Researcher: How does a nanobody grip a surface where charged side chains, small hydrophobic patches and exposed backbone lie close together? The target is FlgA, the flagellar P-ring formation protein, from Rhodobacterales.

The target sequence: MRALALALSLIAGTAQADYVVAQRNLPANGIITADLLGLRPGEVPGAITDPSEIIGLEARTPIYAGRPLQASQFGQPAIVQRNQVIAMQFTRGALTIMAEGRALERAGPGDLIRVMNLQSRTTIMARIGVEGTAYVTP

The starting nanobody: QVQLQESGGGLVQAGGSLRLSCAASAASSGINIDGWYRQAPGKERAAAAAADGAAGGPAADSVKGRFTISRDNAKNTVYLQMNSLKPEDTAVYYCAAHLIRYPENDYWGQGTQVTVSS

Computed backbone of the complex, before any changes:
């Protein structure tokens, strides 16, 4: 009798590994709200397992209901728009050089995107800072 | 905490191939591996390939068409396939990652040496 209750608990225990899914479709650039997310039982390698990791973030790709969600699909809400002119900062040894660049992609803080230097016309990879400046290489 | 482990480096003759791996471990599931960087002796660290497939800048141009990045989300691992290697590709190769919620915190591996002989 207590053994039957323990067996039920063991079955429930195997469902403690959860992963996060979207409850409905969300287009790219949409902001993740708590009501969008649900948990499903099971262990899915590479999937988001804690909804708090993505609530308030922006979807980088369309999100489809019922699929496991992955970290690469999300980032901070964009503060830089495609084709926006932004400051670029280069560091070469001890020198810091500032230039203007055109963001070739929509981006939020921390995103690594292509930026075209408006003077040299060279396209380079840069990380967007919290203030919208493009930082070239670490 | 985020830990990154690069592997797959070594000595290879010019024209050869190598495949680098970057495995991430973290307490949270919200980690994204940004891609690969390299630092040759006497040079600044530069991007070698971005995880999202974007390319640009001097280092990206020099490897365009020769280096391919791929991702295995189930293993939380990113690969760099390096083909048609040249002596100028000799460098320490690093992977970098960030937490998607706190992207200002950069995480780097210890690097793996790639040496291309003539």
């Amino acid at each position: 009798m207590r053994a039957l209750a323990l067996a039920l608990s063991l079955i429930a225990g195997t469902a403690q590994a959860d992963y996060v899914v979207a409850q409905r479709n969300l287009p790219a650039n949409g902001i993740i709200t708590a009501d969008l997310l649900g948990l499903r039982p099971g262990e899915v390698p590479g999937a988001i397992t804690d909804p708090s990791e993505i609530i308030g973030l922006e979807a980088r790709t369309p999100i489809y209901a019922g699929r496991p969600l992955q970290a690469s699909q999300f980032g901070q809400p964009a503060i830089v728009q495609r084709n926006q002119v932004i400051a670029m900062q280069f560091t070469r040894g001890a020198l810091t050089i500032m230039a203007e660049g055109r963001a070739l992609e929509r981006a939020g803080p921390g995103d690594l995107i292509r930026v075209m230097n408006l003077q040299s016309r060279t396209t380079i990879m840069a990380r967007i800072g919290v203030e919208g400046t493009a930082y070239v290489t670490p | 905490q985020v830990q990154l482990q690069e592997s797959g480096g070594g000595l290879v003759q010019a024209g050869g191939s190598l495949r680098l791996s970057c495995a991430a471990s973290a307490a949270s599931s919200g980690i994204n591996i940004d891609g690969w960087y390299r630092q040759a002796p006497g040079k600044e660290r530069a991007a070698a390939a971005a995880a999202d497939g974007a390319a640009g800048g001097p280092a990206a141009d020099s490897v365009k068409g020769r280096f391919t990045i791929s991702r295995d989300n189930a293993k939380n691992t990113v690969y760099l396939q390096m083909n048609s290697l040249k002596p100028e590709d000799t460098a320490v190769y690093y992977c970098a990652a960030h937490l998607i919620r706190y992207p200002e915190n950069d995480y780097w591996g210890q690097g793996t040496q790639v040496t291309v002989s003539s």

Modeller: Each patch needs matching chemistry within one pose. Every structure and outcome here is computed, and nothing is measured. Numbering runs sequentially along each chain, not by an antibody scheme. Swaps are always in the binder, and each mutant builds on and is compared with the running best.

Researcher: N32L, in CDR1: good idea or bad idea for predicted binding?

Modeller: Good idea, predicted affinity rises, so leucine carries forward. Both side chains rest against target S72, so the contacts don't explain the gain.

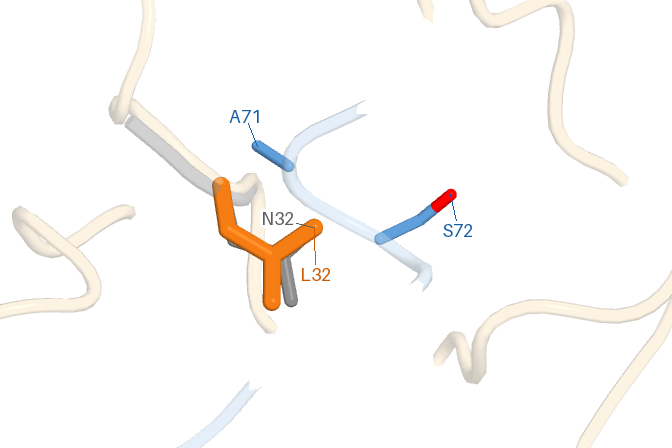
N32L beside target A71 and S72, with the old side chain gray, the new one orange and target residues blue. Throughout, dashed lines are the polar contacts of just the one model drawn; the discussion ignores those that don't recur across predictions.

Researcher: How would modelled binding shift with G53A+I100R+D106E?

Modeller: It would probably strengthen, and all three carry forward. In CDR3, I100 touches target L57 and A71. Arginine keeps those, reaches F74 and G75, forms a salt bridge with E53, and hydrogen-bonds to A71 and Q76. Binder E106 keeps the salt bridge to target R127 and adds packing, while the backbone of A53, in CDR2, bonds to target S72. No single swap can take the credit.

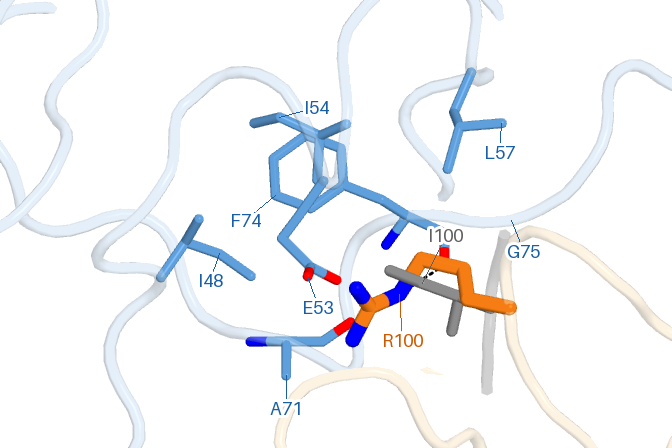
I100R among target E53, L57, A71, F74 and G75.

Researcher: Is P58R+R101Y+E106D predicted to strengthen or weaken binding?

Modeller: Predicted to weaken it greatly, with no reliable pose. In the running best, CDR3's R101 hydrogen-bonds to the backbone of target S52, E53 and I55, an arrangement tyrosine is unlikely to copy. But CDR2's P58, against target E105, R114 and M125, also changes, as does the partner of target R127.

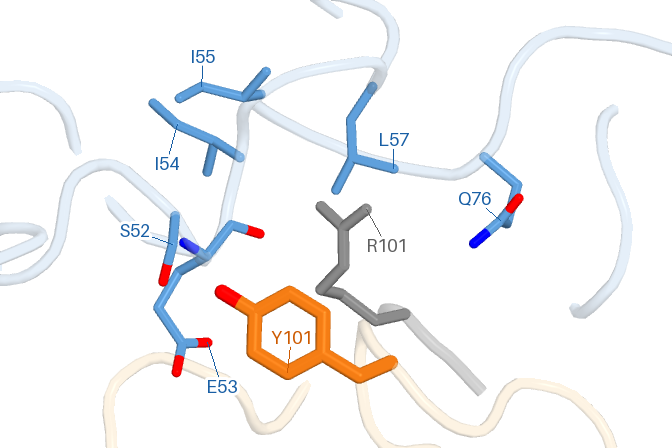
R101Y near target S52, E53 and I55, overlaid on the earlier pose.

Researcher: Gain, loss or no change from A50L?

Modeller: A large predicted loss. This CDR2 alanine sits against target L112. Leucine also reaches M125, but the pose shifts: framework Y37 and R45 lose their packing, and binder D52 approaches the like-charged target E105. The extra bulk probably pushes the binder out of place.

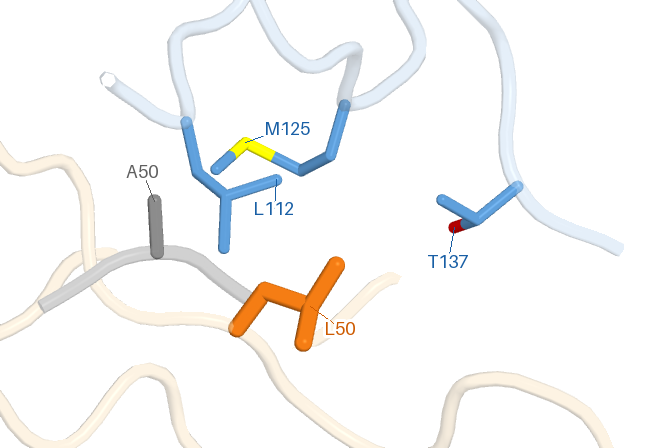
A50L beside target L112, M125 and T137.

Researcher: If we make A59Q+R101K+P103N, do we lose predicted affinity?

Modeller: Yes, it falls steeply, and no convincing complex forms. Binder A59 only grazes target R114 and M125, while R101 bonds to target backbone and P103 lies against target Q76 and P109. Losing proline might loosen CDR3, but the three effects can't be separated.

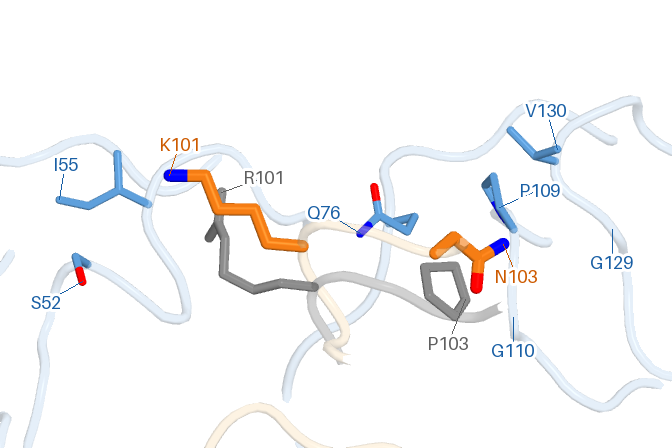
R101K and P103N near target S52, I55, Q76 and P109.

Researcher: L32F+R101Q+Y102P: good idea or bad?

Modeller: Bad idea; predicted binding drops sharply, leaving the pose uncertain. Binder L32 touches target S72, and Y102 merely brushes target Q76. Glutamine at 101 lacks arginine's reach and charge, and proline could bend the loop beside it. Either might contribute.

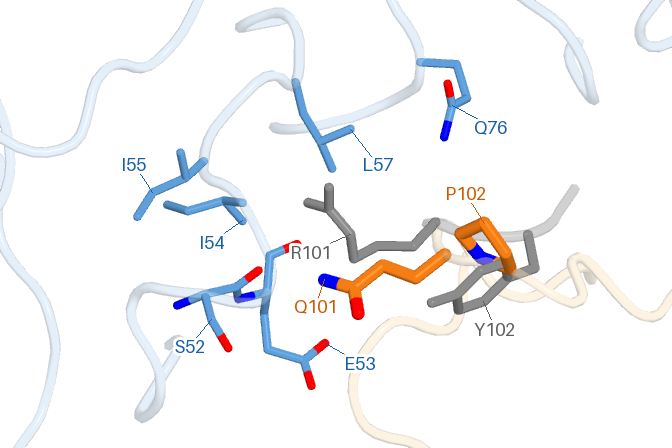
R101Q and Y102P near target S52, E53, I55 and Q76, overlaid on the earlier pose.

Researcher: How would modelled binding shift with R100I?

Modeller: It would likely weaken. Isoleucine still touches target L57 and A71, but loses the E53 salt bridge, the hydrogen bonds and the packing on F74 and G75, and the pose moves. This isolates arginine's value, which plausibly comes from a long packing surface ending in a polar tip.

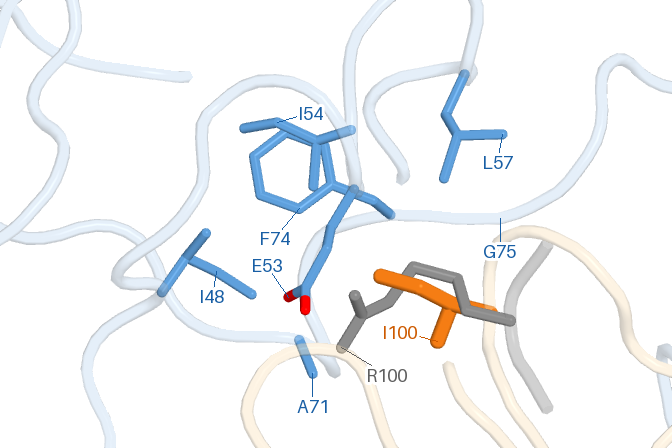
R100I among target E53, L57, A71 and F74.

Researcher: Is L32F+A50T+R100I predicted to strengthen or weaken binding?

Modeller: Predicted to weaken it. Binder F32 still touches target S72, and T50 still touches target L112. The shifted pose and lost framework packing resemble R100I alone, which may account for the decline.

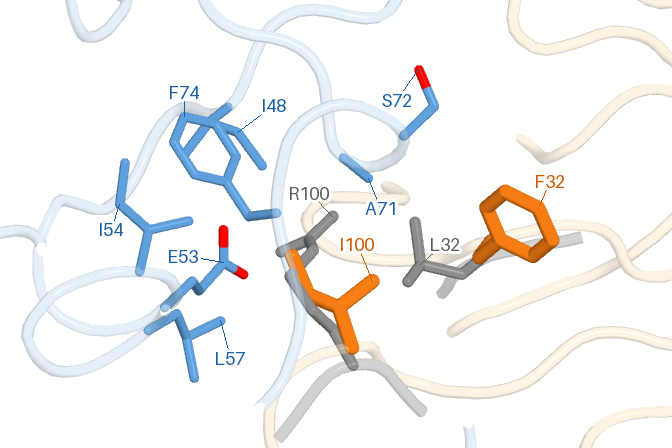
R100I and L32F near target E53, L57, A71 and S72.

Researcher: Gain, loss or no change from R101L?

Modeller: A large predicted loss, with no dependable pose. Leucine's side chain can't donate hydrogen bonds to the backbone of target S52, E53 and I55. Since nothing else changes, those bonds look like an anchor.

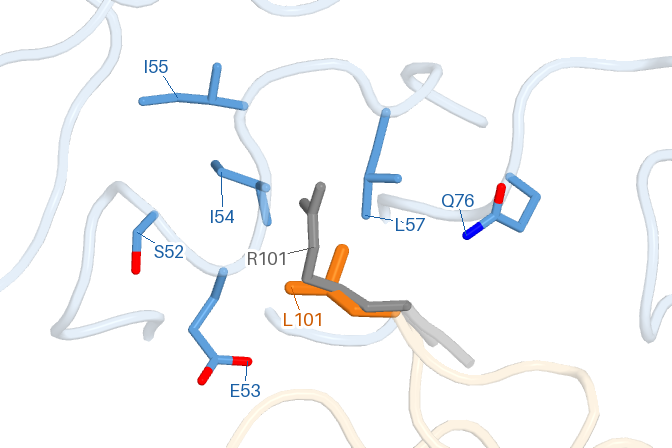
R101L near target S52, E53 and I55, overlaid on the earlier pose.

Researcher: If we make S29D+A50V+R101K, do we lose predicted affinity?

Modeller: Yes, heavily, and the binder finds no settled position. CDR1's S29 hardly meets target A71, and aspartate adds a negative charge there. Valine might crowd target L112, while lysine keeps the charge at 101 but changes its bonding geometry. The cause is unresolved.

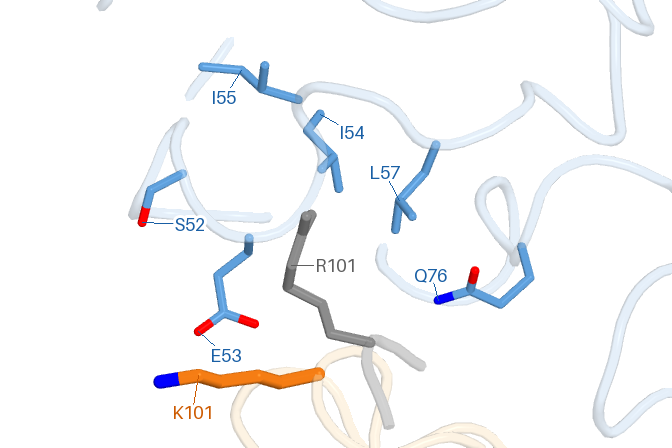
R101K near target S52, E53 and I55, overlaid on the earlier pose.

Researcher: R101F: good idea or bad?

Modeller: Bad idea; predicted binding drops sharply, without a trustworthy pose. An aromatic ring offers bulk but no donors for the target's backbone carbonyls, which fits the leucine result.

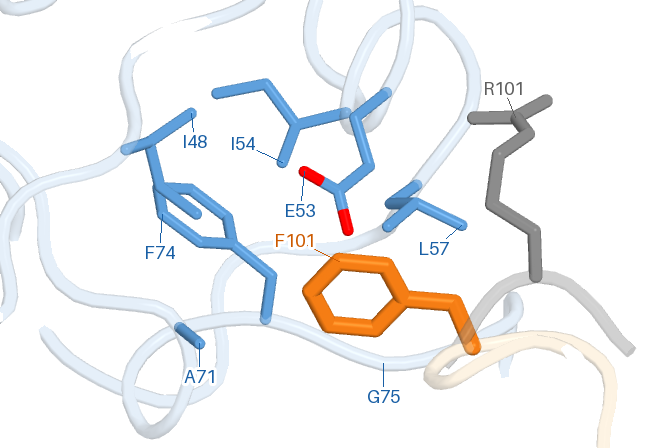
R101F with target E53, I54, L57 and F74.

Researcher: How would modelled binding shift with L32N+A55G+G56A?

Modeller: It would probably strengthen, and this becomes the running best. The restored N32 trades packing on target S72 for a hydrogen bond to the backbone of F74. CDR2 positions 55 and 56 make no lasting contact before or after, though they may alter the loop's shape. Leucine did better earlier, so the preference at 32 may depend on its surroundings.

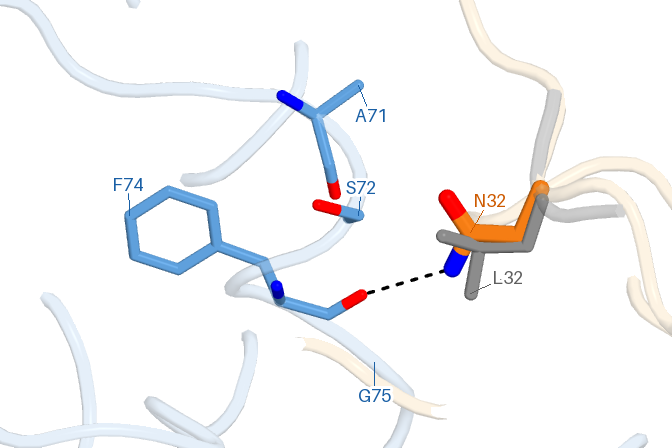
L32N beside target S72 and F74.

Researcher: Is G30I+R100L+R101G predicted to strengthen or weaken binding?

Modeller: Predicted to weaken it greatly, with no credible pose. Binder G30 only skims target E53. Removing both arginines strips the side chains that pair with E53 and bond to its neighboring backbone, the likelier cause.

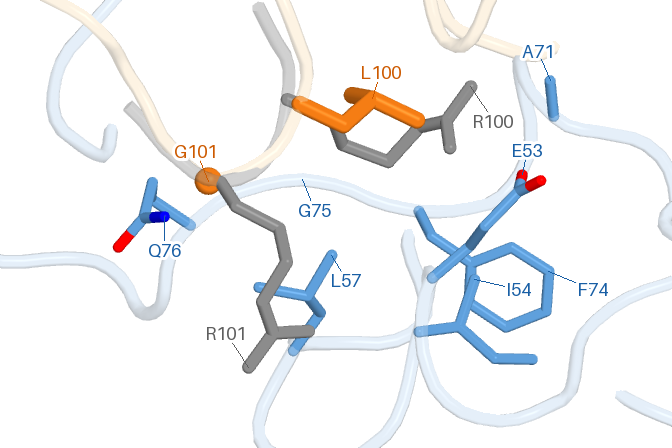
R100L and R101G near target E53, I55's neighbor I54, L57 and Q76, overlaid on the earlier pose.

Researcher: Gain, loss or no change from A59F+H98S+R100Y?

Modeller: A large predicted loss, and the pose is unreliable. Binder A59 grazes target M125, CDR3's H98 rests on target G110, and R100 pairs with target E53. Tyrosine gives up that charge and phenylalanine adds bulk, but neither is tested alone.

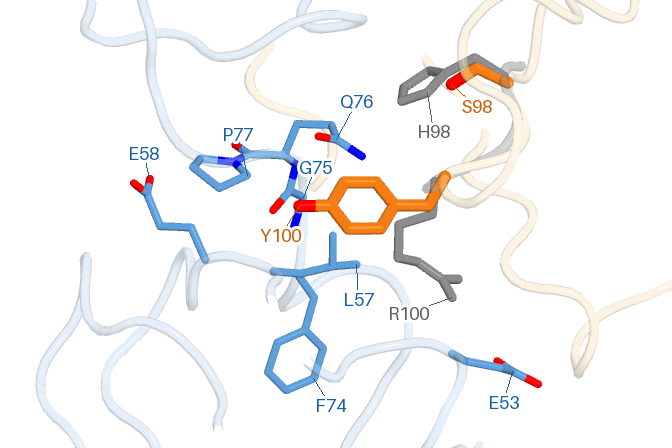
R100Y and H98S with target E53, L57, F74 and Q76, overlaid on the earlier pose.

Researcher: If we make D34M, do we lose predicted affinity?

Modeller: Yes, a great deal, with no clear pose left. This CDR1 aspartate pairs with target R127 in the starting design, but in the running best it only brushes target G110 and L112. Such light contacts don't explain the loss; its small size or its charge may matter.

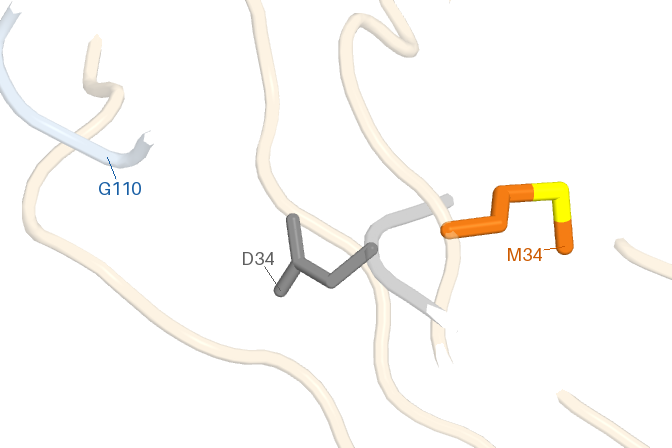
D34M beside target G110, overlaid on the earlier pose.

Researcher: A50M+A53S+H98T: good idea or bad?

Modeller: Bad idea; predicted binding drops sharply. Binder S53 loses the backbone bond to target S72, and T98 leaves target G110. M50 reaches target M125 while binder Y37 loses target L112 and P138. That echoes A50L and suggests crowding, though the other swaps may contribute.

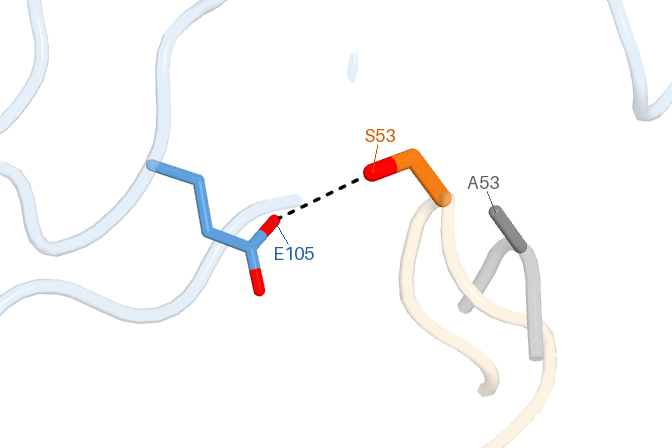
A53S with target E105, the earlier binder overlaid on the new pose.

Researcher: How would modelled binding shift with G30R+P58L+R101K?

Modeller: It would probably not shift, so the running best stays. Binder K101 keeps bonds to the backbone of target S52 and I55, so lysine can serve in this setting. R30 scarcely reaches target E53, and L58 keeps target R114 while trading M125 for E105. Binder R100 loses its salt bridge, possibly offset by new contacts elsewhere.

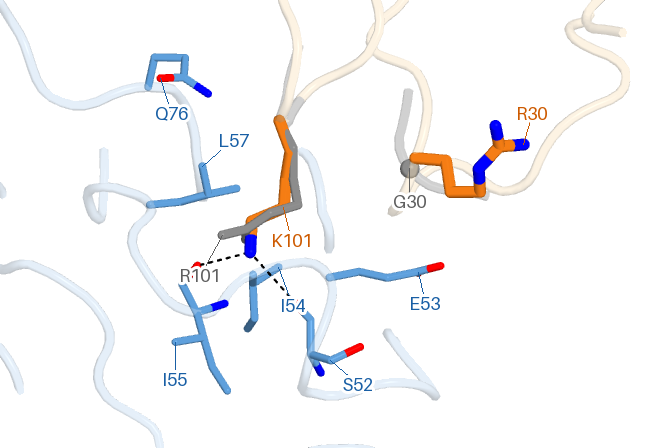
R101K and G30R near target S52, E53 and I55.

Researcher: Is H98S predicted to strengthen or weaken binding?

Modeller: Neither; predicted binding stays about the same, and the swap isn't kept. Serine exchanges packing on target G110 for a hydrogen bond to R127. Binder S28 and S29 gain bonds, while N32 loses its bond and R100 its salt bridge. The changes appear to balance.

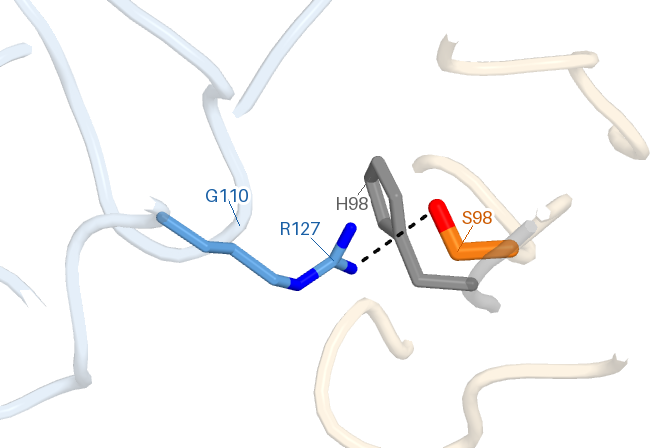
H98S beside target G110 and R127.

Researcher: Which design comes out best overall?

Modeller: The one carrying G53A+A55G+G56A+I100R+D106E, with N32 back as it began. It is predicted to bind far better than the start, with a confidently modelled interface.

Its sequence: QVQLQESGGGLVQAGGSLRLSCAASAASSGINIDGWYRQAPGKERAAAAAADAAGAGPAADSVKGRFTISRDNAKNTVYLQMNSLKPEDTAVYYCAAHLRRYPENEYWGQGTQVTVSS

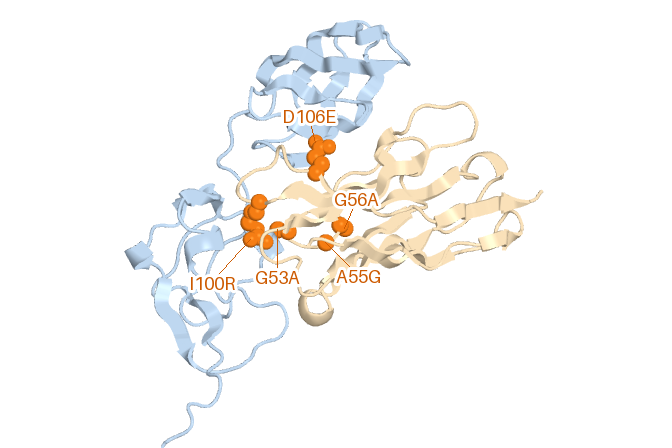
The final complex, with the target pale blue, the binder pale orange and side chains that differ from the start as orange spheres.

Researcher: So what does this target want from a binder?

Modeller: The predictions favor two long, positive side chains in CDR3. Binder 101 needs donors for the target backbone around S52 to I55: arginine, or lysine in one combination. Binder 100 favors arginine, which lies along target L57, A71 and F74 and can pair with E53, although that salt bridge isn't indispensable.

Around them, the best design sets E106 against target R127, P103 against target Q76 and P109, and framework Y37 against target L112 and P138, though none is tested alone. The predictions also favor a small residue at binder 50 and keeping D34, while 98 accepts histidine or serine. They argue against hydrophobic replacements for either arginine, methionine at 34, and added bulk at 50.